# Minibinder design against a ChrR-like cupin domain

The target is a ChrR-like cupin domain-containing protein from Planctomycetota.

Target sequence: MYHLKLHAEKVAWAPLDFPGVSLRVLFTDPASGTMSVLTRMAPGASIPAHLHTKADETVYVLEGDFVEEGTSHGPGSFFAGKAGVPHGPHGTVGGCVVLTTFSAELDFVLV

Starting binder sequence: RERLTEIRADSHEERVRVLRELAERYGASPALYEAIDVFEASLPDPVAYKFILSQLDVHVARKQ

Backbone model:
């Protein structure tokens, strides 16, 4: 039995301190700090290059274009990054929605 | 320096109060205030609290 069942559209978008970037928090686990979110980036939005000190990260592109290292990636694209390893900047031309997971307590260290 | 993510709070009401006090103290962006409003309206979640603390911590670091 799944301990959580929800529809993402019932979860509010909360903005990040990066213009045009918002999250829907779908799942958290206090014991591990694990977090699963939808990340929405408005057309032309950017997230500066950064690392997470504890969390490994995965990204699955659901909608639109996710620009990473100058290359546009469409729906079905998948990325994995390790804690302590910088990644980004992340961008989008037309806007995107991605499913992002974090394996541990999340922070941002801009690089 | 001591990271804001180390600030403990044990109830949803206390967490909202702490986040708002820090936002005011450090002059948070409108986006961070909106994120706190969404957090207040949501079910209690200590992971979401720590996440917003981490966003405030980045904000503070950028001003230093």

All structures and binding effects described here are computed predictions, not measurements.

Design 1. Ser29→Asp changes a binder loop residue that hydrogen-bonds to the target's Asp17, and Arg62→Ala shortens a helix 3 residue that rests against the target's Phe18 and Leu110. The pair is predicted to be severely damaging, and the starting binder remains the parent sequence. The complex has no reliable predicted arrangement, so new contacts cannot be read. Charge repulsion from Asp17 and loss of the long arginine side chain are both plausible causes.

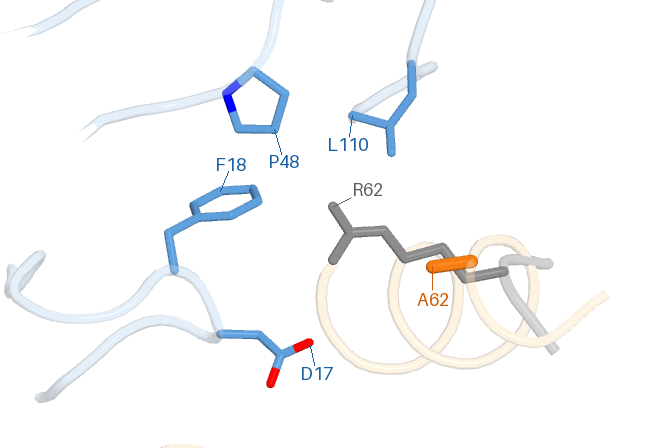
Arg62→Ala beside target Asp17, Phe18, Pro48 and Leu110, with the old side chain in gray, the new one in orange and target residues in blue. The close-ups each come from a single predicted structure, whose polar contacts are dashed; the discussion ignores those that don't recur across predictions.

Design 2. Ser29→Thr revisits the partner of target Asp17, while Phe51→Leu replaces a helix 3 ring lying against target Leu16, Leu23, Met35, Leu106 and Phe108. The modelled interaction gets stronger, and both substitutions enter the parent sequence. Thr29 keeps the hydrogen bond and adds packing against Asp17. Leu51 touches only Met35 and Leu106, and the binder's Ala35 now reaches target Pro15. Threonine's extra methyl group may help, or leucine may let the helices settle better; their effects cannot be separated.

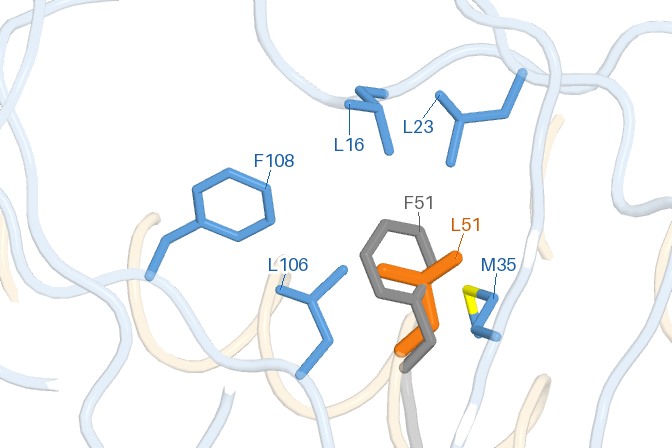
Phe51→Leu among target Leu16, Leu23, Met35, Leu106 and Phe108.

Design 3. Val38→Thr puts a hydroxyl in place of a methyl group on helix 2, where valine touches target Ala14. This design ranks lower and is set aside. Thr38 makes no consistent target contact. The binder's Arg3 gains a hydrogen bond to the backbone of target Phe108, but binder Ala35, Asp45 and Leu51 lose their packing against Pro15, Thr28 and Leu106, respectively. Since the two side chains are similar in shape, the site probably prefers a nonpolar surface.

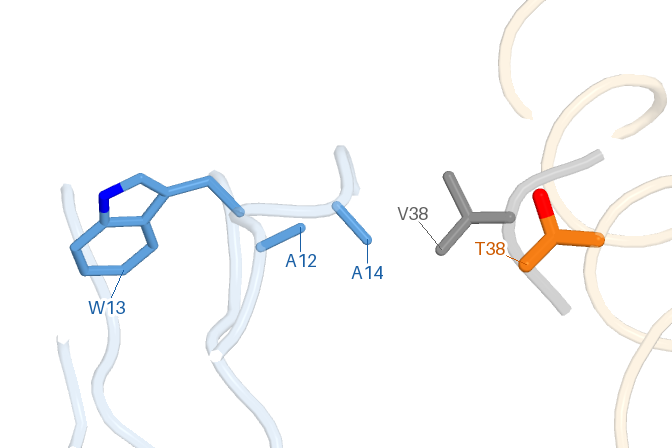
Val38→Thr next to target Ala12, Trp13 and Ala14.

Design 4. Ala48→Val enlarges a helix 3 residue that has no lasting contact with the target. The result is a predicted gain, and Val48 is carried forward. It reaches Val25 on a target strand, probably filling a nonpolar gap that alanine is too short to span.

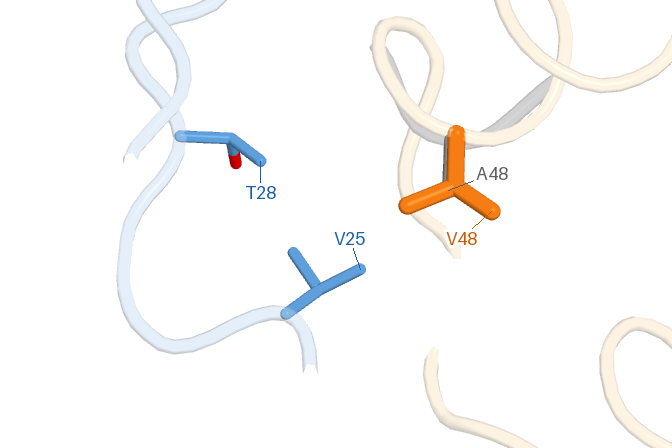
Ala48→Val near target Val25 and Thr28.

Design 5. Leu32→Ile alters a helix 2 residue lying against target Asp17, and Leu43→Pro alters a binder loop residue with no regular target contact. Together they are predicted to be advantageous, and both join the parent sequence. Ile32 still meets Asp17, Pro43 stays off the interface, and binder Lys50 stops packing against target Glu105. These contacts do not explain the gain. Proline might stiffen the loop before helix 3, or isoleucine might fit more closely.

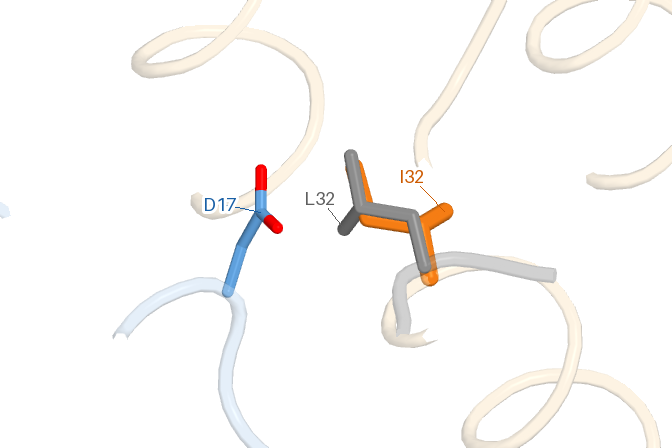
Leu32→Ile beside target Asp17.

Design 6. Ile32→Val trims the side chain against target Asp17. It comes with Arg62→Ile, at a residue that in the current parent touches target Phe18 and Leu110 and hydrogen-bonds to the Asp17 backbone. The modelled interaction gets weaker, so neither is kept. Val32 still touches Asp17, but Ile62 retains only Leu110. Binder Leu51 also loses a contact that it makes with target Leu16 in this parent. Isoleucine lacks arginine's reach and hydrogen-bond donors, a likely cost, although Val32 may contribute too.

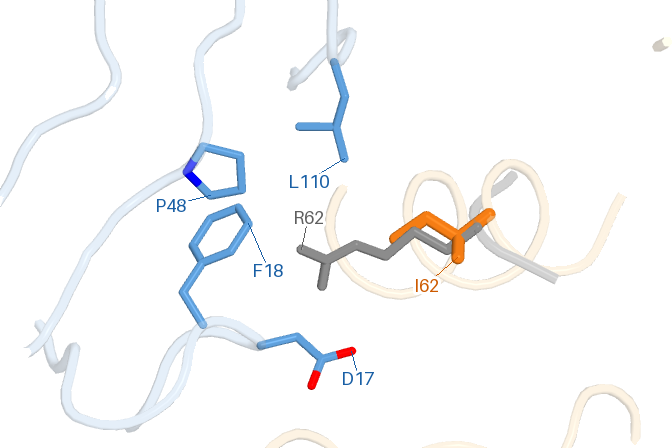
Arg62→Ile with target Asp17, Phe18, Pro48 and Leu110.

Design 7. Gln55→Glu introduces a negative charge on helix 3, where glutamine lies against target Leu16 and hydrogen-bonds to the backbone of Asp17. The substitution is predicted to be harmful and is dropped. Glu55 preserves both interactions, while binder Ala35 and Leu51 slip away from target Pro15 and Leu16. The likely problem is a carboxylate placed close to acidic Asp17 and partly shielded from water by nonpolar neighbours.

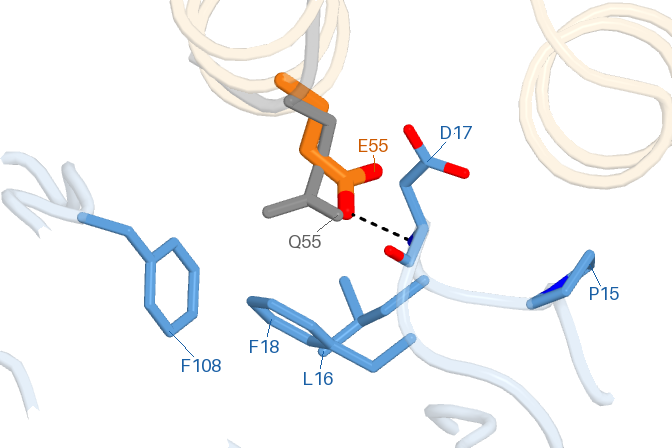
Gln55→Glu with target Pro15, Leu16, Asp17, Phe18 and Phe108.

Design 8. Val47→His and Ser54→Tyr put rings on helix 3, where valine nestles among target Thr28, Pro30, Gly33 and Met35 and serine touches target Asp107. A large predicted loss follows, and the parent sequence stands. His47 keeps Thr28 and Gly33 and hydrogen-bonds to the Pro30 backbone, but gives up packing on Pro30 and Met35. Tyr54 still meets Asp107. Binder Ala35, Pro46 and Leu51 lose Pro15, Pro30 and Leu16, respectively, which suggests that one or both rings push the binder out of position.

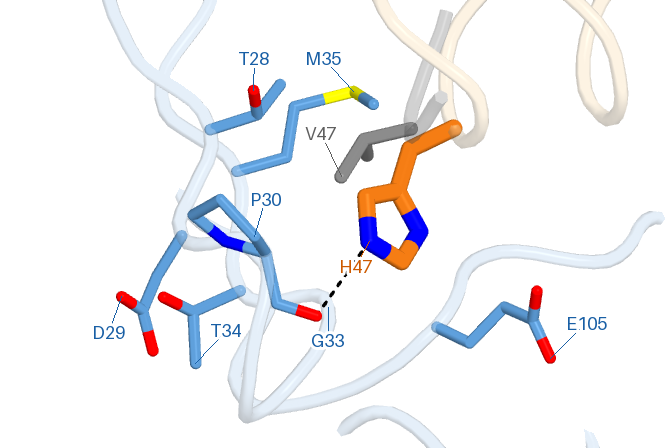
Val47→His among target Thr28, Asp29, Pro30, Gly33, Thr34, Met35 and Glu105.

Design 9. Glu34→Arg reverses the charge of a helix 2 residue touching target Pro15. Asp45→Glu lengthens a loop residue that both packs against and hydrogen-bonds to target Thr28. The pair ranks lower and is not retained. Arg34 still touches Pro15, whereas Glu45 keeps only the hydrogen bond. Binder Val47 loses target Pro30, though Lys50 regains Glu105. The longer acid may displace the start of helix 3, but an effect of Arg34 cannot be excluded.

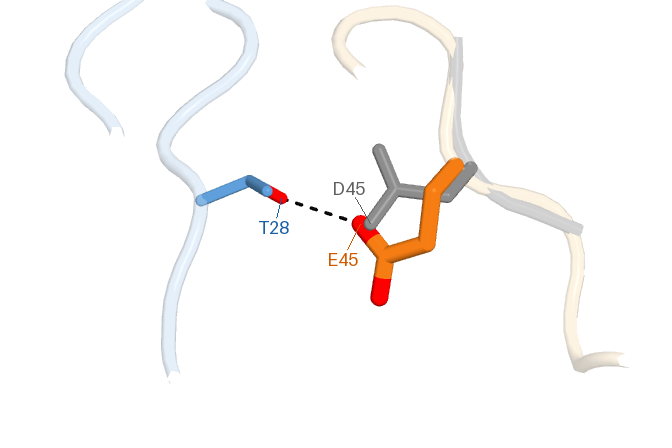
Asp45→Glu beside target Thr28.

Design 10. Ala35→Val adds bulk where binder helix 2 meets target Pro15, and Val47→Gly removes the side chain that sits among target Thr28, Pro30, Gly33 and Met35. The modelled interaction gets much weaker, and both are discarded. Val35 only grazes Ala14 and Pro15, as Gly47 does Thr28 and Met35. Binder Leu51 trades Leu16 and Leu106 for Leu23, and Arg3 hydrogen-bonds to the target's Phe108 backbone. Glycine probably leaves a hollow and loosens the helix, while Val35 may crowd its site.

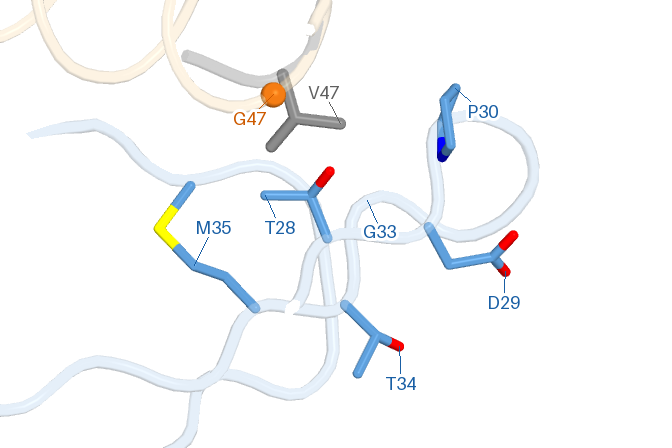
Val47→Gly with target Thr28, Asp29, Pro30, Gly33, Thr34 and Met35.

Design 11. Arg20→Tyr replaces a helix 1 residue that makes no sustained target contact. It is predicted to be harmless but brings no clear gain, so the parent keeps arginine. Tyr20 does not engage the target either, which probably explains why the change matters so little.

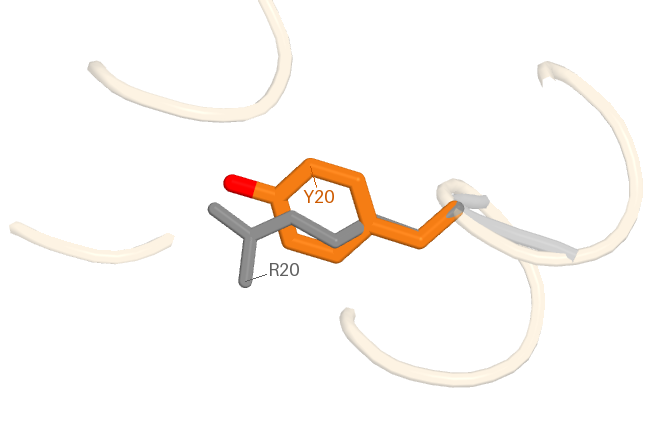
Arg20→Tyr, with no target residue close enough to be drawn.

Design 12. Arg3→Asn changes a binder loop residue with no stable target contact in this parent, and Ala31→Leu extends a helix 2 residue touching target Pro15. The ranking is essentially unchanged, and neither is adopted. Asn3 stays off the target, while Leu31 reaches Asp17 and Pro19 as well as Pro15. The extra contact with this loop may be worth little, or Asn3 may offset it.

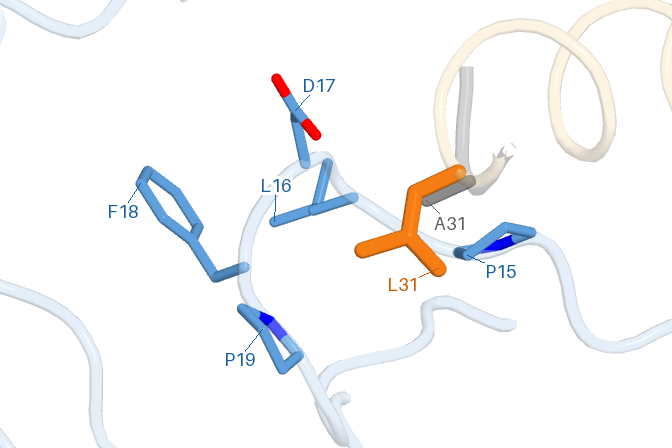
Ala31→Leu along target Pro15, Leu16, Asp17, Phe18 and Pro19.

Design 13. Ile32→Asn makes the helix 2 residue against target Asp17 polar. The result is a predicted loss, and isoleucine stays. Asn32 touches Asp17 without forming a hydrogen bond, and binder Leu51 loses target Leu16. Despite its charged neighbour, this position seems to benefit from nonpolar bulk, and asparagine is also a relatively poor helix former.

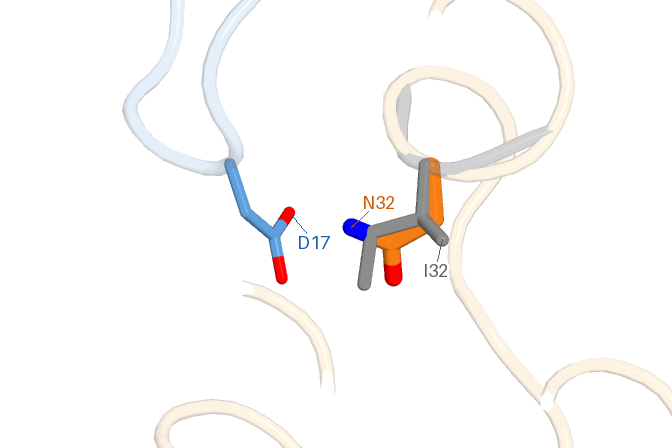
Ile32→Asn beside target Asp17.

Design 14. Gln55→Met removes the amide from the residue that touches target Leu16 and hydrogen-bonds to the Asp17 backbone. Methionine is predicted to be tolerated, ranking about level with the parent, which keeps glutamine. Met55 packs against Leu16 and Asp17, perhaps making up for the missing hydrogen bond. Binder Ala35 and Leu51 lose Pro15 and Leu16, just as they do with Glu55, so charge is the likelier explanation for the predicted loss in design 7.

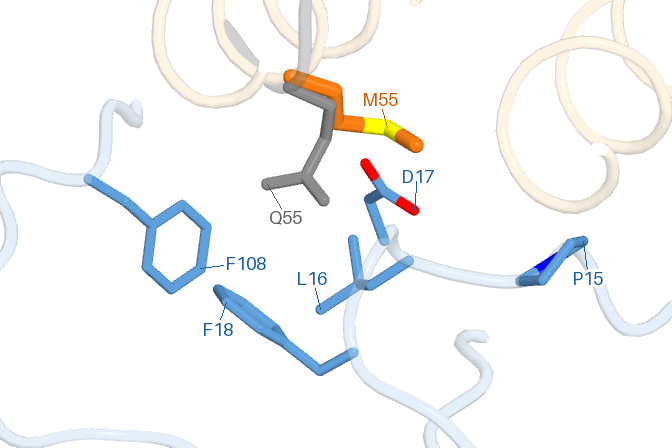
Gln55→Met with target Pro15, Leu16, Asp17, Phe18 and Phe108.

Design 15. Glu34→Tyr places a ring at the helix 2 contact with target Pro15, and Val47→Ser puts a small polar residue at the site formed by target Thr28, Pro30, Gly33 and Met35. The combination ranks far lower and is rejected. Tyr34 maintains the Pro15 contact, but Ser47 touches only Thr28, and binder Leu51 loses Leu16 and Met35. Serine probably underfills the site, although its effect is not isolated from that of Tyr34.

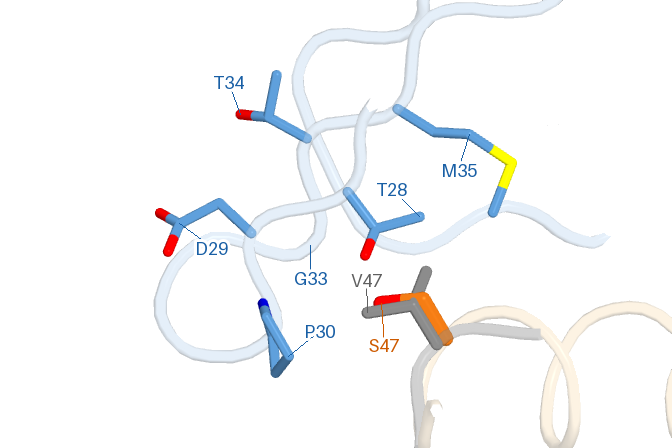
Val47→Ser with target Thr28, Asp29, Pro30, Gly33, Thr34 and Met35.

Design 16. Thr5→Ile changes a binder loop residue that just brushes target Glu105, and Gly27→Asn changes another that has no persistent target contact. The pair is predicted to be helpful and becomes part of the parent sequence. Ile5 packs against Glu105, while Asn27 remains off the interface. Binder Glu6 also comes close to Glu105, a normally unfavorable pairing of like charges. Better packing by Ile5 may outweigh this, or Asn27 may steady its loop.

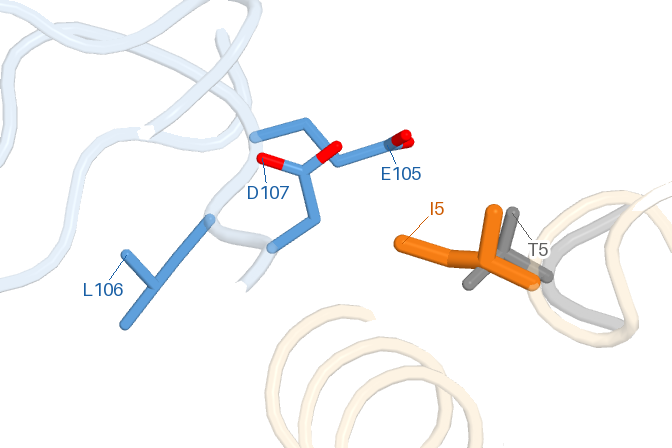
Thr5→Ile near target Glu105, Leu106 and Asp107.

Design 17. Ile32→Leu restores the original residue against target Asp17, and Val47→Gly again removes the side chain facing target Thr28, Pro30, Gly33 and Met35. The modelled interaction gets weaker, leaving the parent unchanged. Leu32 keeps its Asp17 contact, but Gly47 only skims Met35. Binder Leu51 shifts from Met35 to Phe108, Ile5 moves from Glu105 to Asp107, and Glu6 draws away from Glu105. The emptied site at position 47 is the likelier cause, though Leu32 may share the cost.

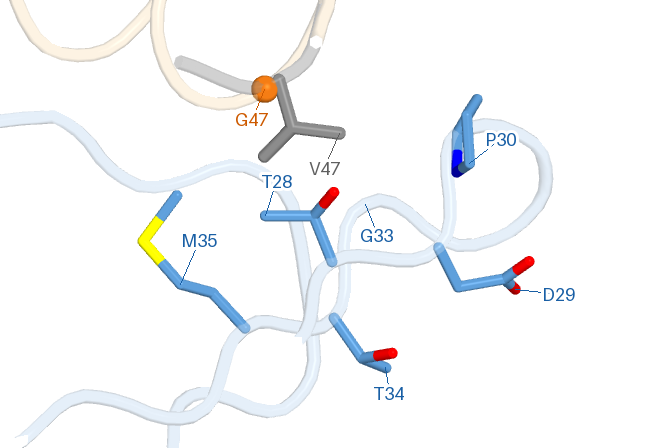
Val47→Gly facing target Thr28, Asp29, Pro30, Gly33, Thr34 and Met35.

The best design overall is design 16, which carries Thr5→Ile, Gly27→Asn, Ser29→Thr, Leu32→Ile, Leu43→Pro, Ala48→Val and Phe51→Leu. It ranks far higher than the starting binder, and its interface is predicted with confidence. In this model, binder Arg3 also forms a salt bridge with target Asp107.

Final binder sequence: RERLIEIRADSHEERVRVLRELAERYNATPAIYEAIDVFEASPPDPVVYKLILSQLDVHVARKQ

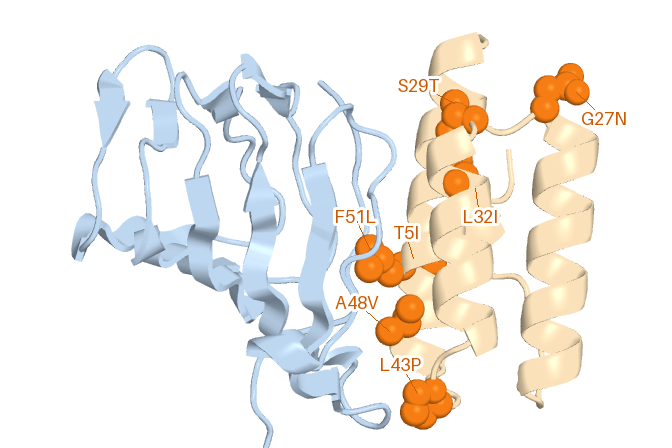
The whole final complex, with the target in pale blue, the binder in pale orange and the side chains that differ from the start as orange spheres.

Against this target, the predictions favor compact nonpolar side chains on binder helix 3: Val47 among target Thr28, Pro30, Gly33 and Met35, Val48 against Val25, and Leu51 against Met35 and Leu106. Every design replacing Val47 with histidine, serine or glycine ranks lower, although each has another substitution too. Further along the binder, Ser54 meets target Asp107 and Val58 covers Phe108 and Leu110. Asp45 holds target Thr28 just before the helix, and Ile5 adds packing against Glu105.

Along the target loop from Ala14 to Phe18, the predictions favor nonpolar packing from binder Ala35, Val38 and Ile32, together with hydrogen bonds to Asp17 from Thr29, Gln55 and Arg62. Position 55 suits a long uncharged side chain, either glutamine or methionine. The clearest things to avoid are threonine at binder position 38, asparagine at 32 and glutamate at 55. Paired substitutions also argue, less firmly, against an acid at 29, a bulky ring at 54 and a shorter side chain at 62.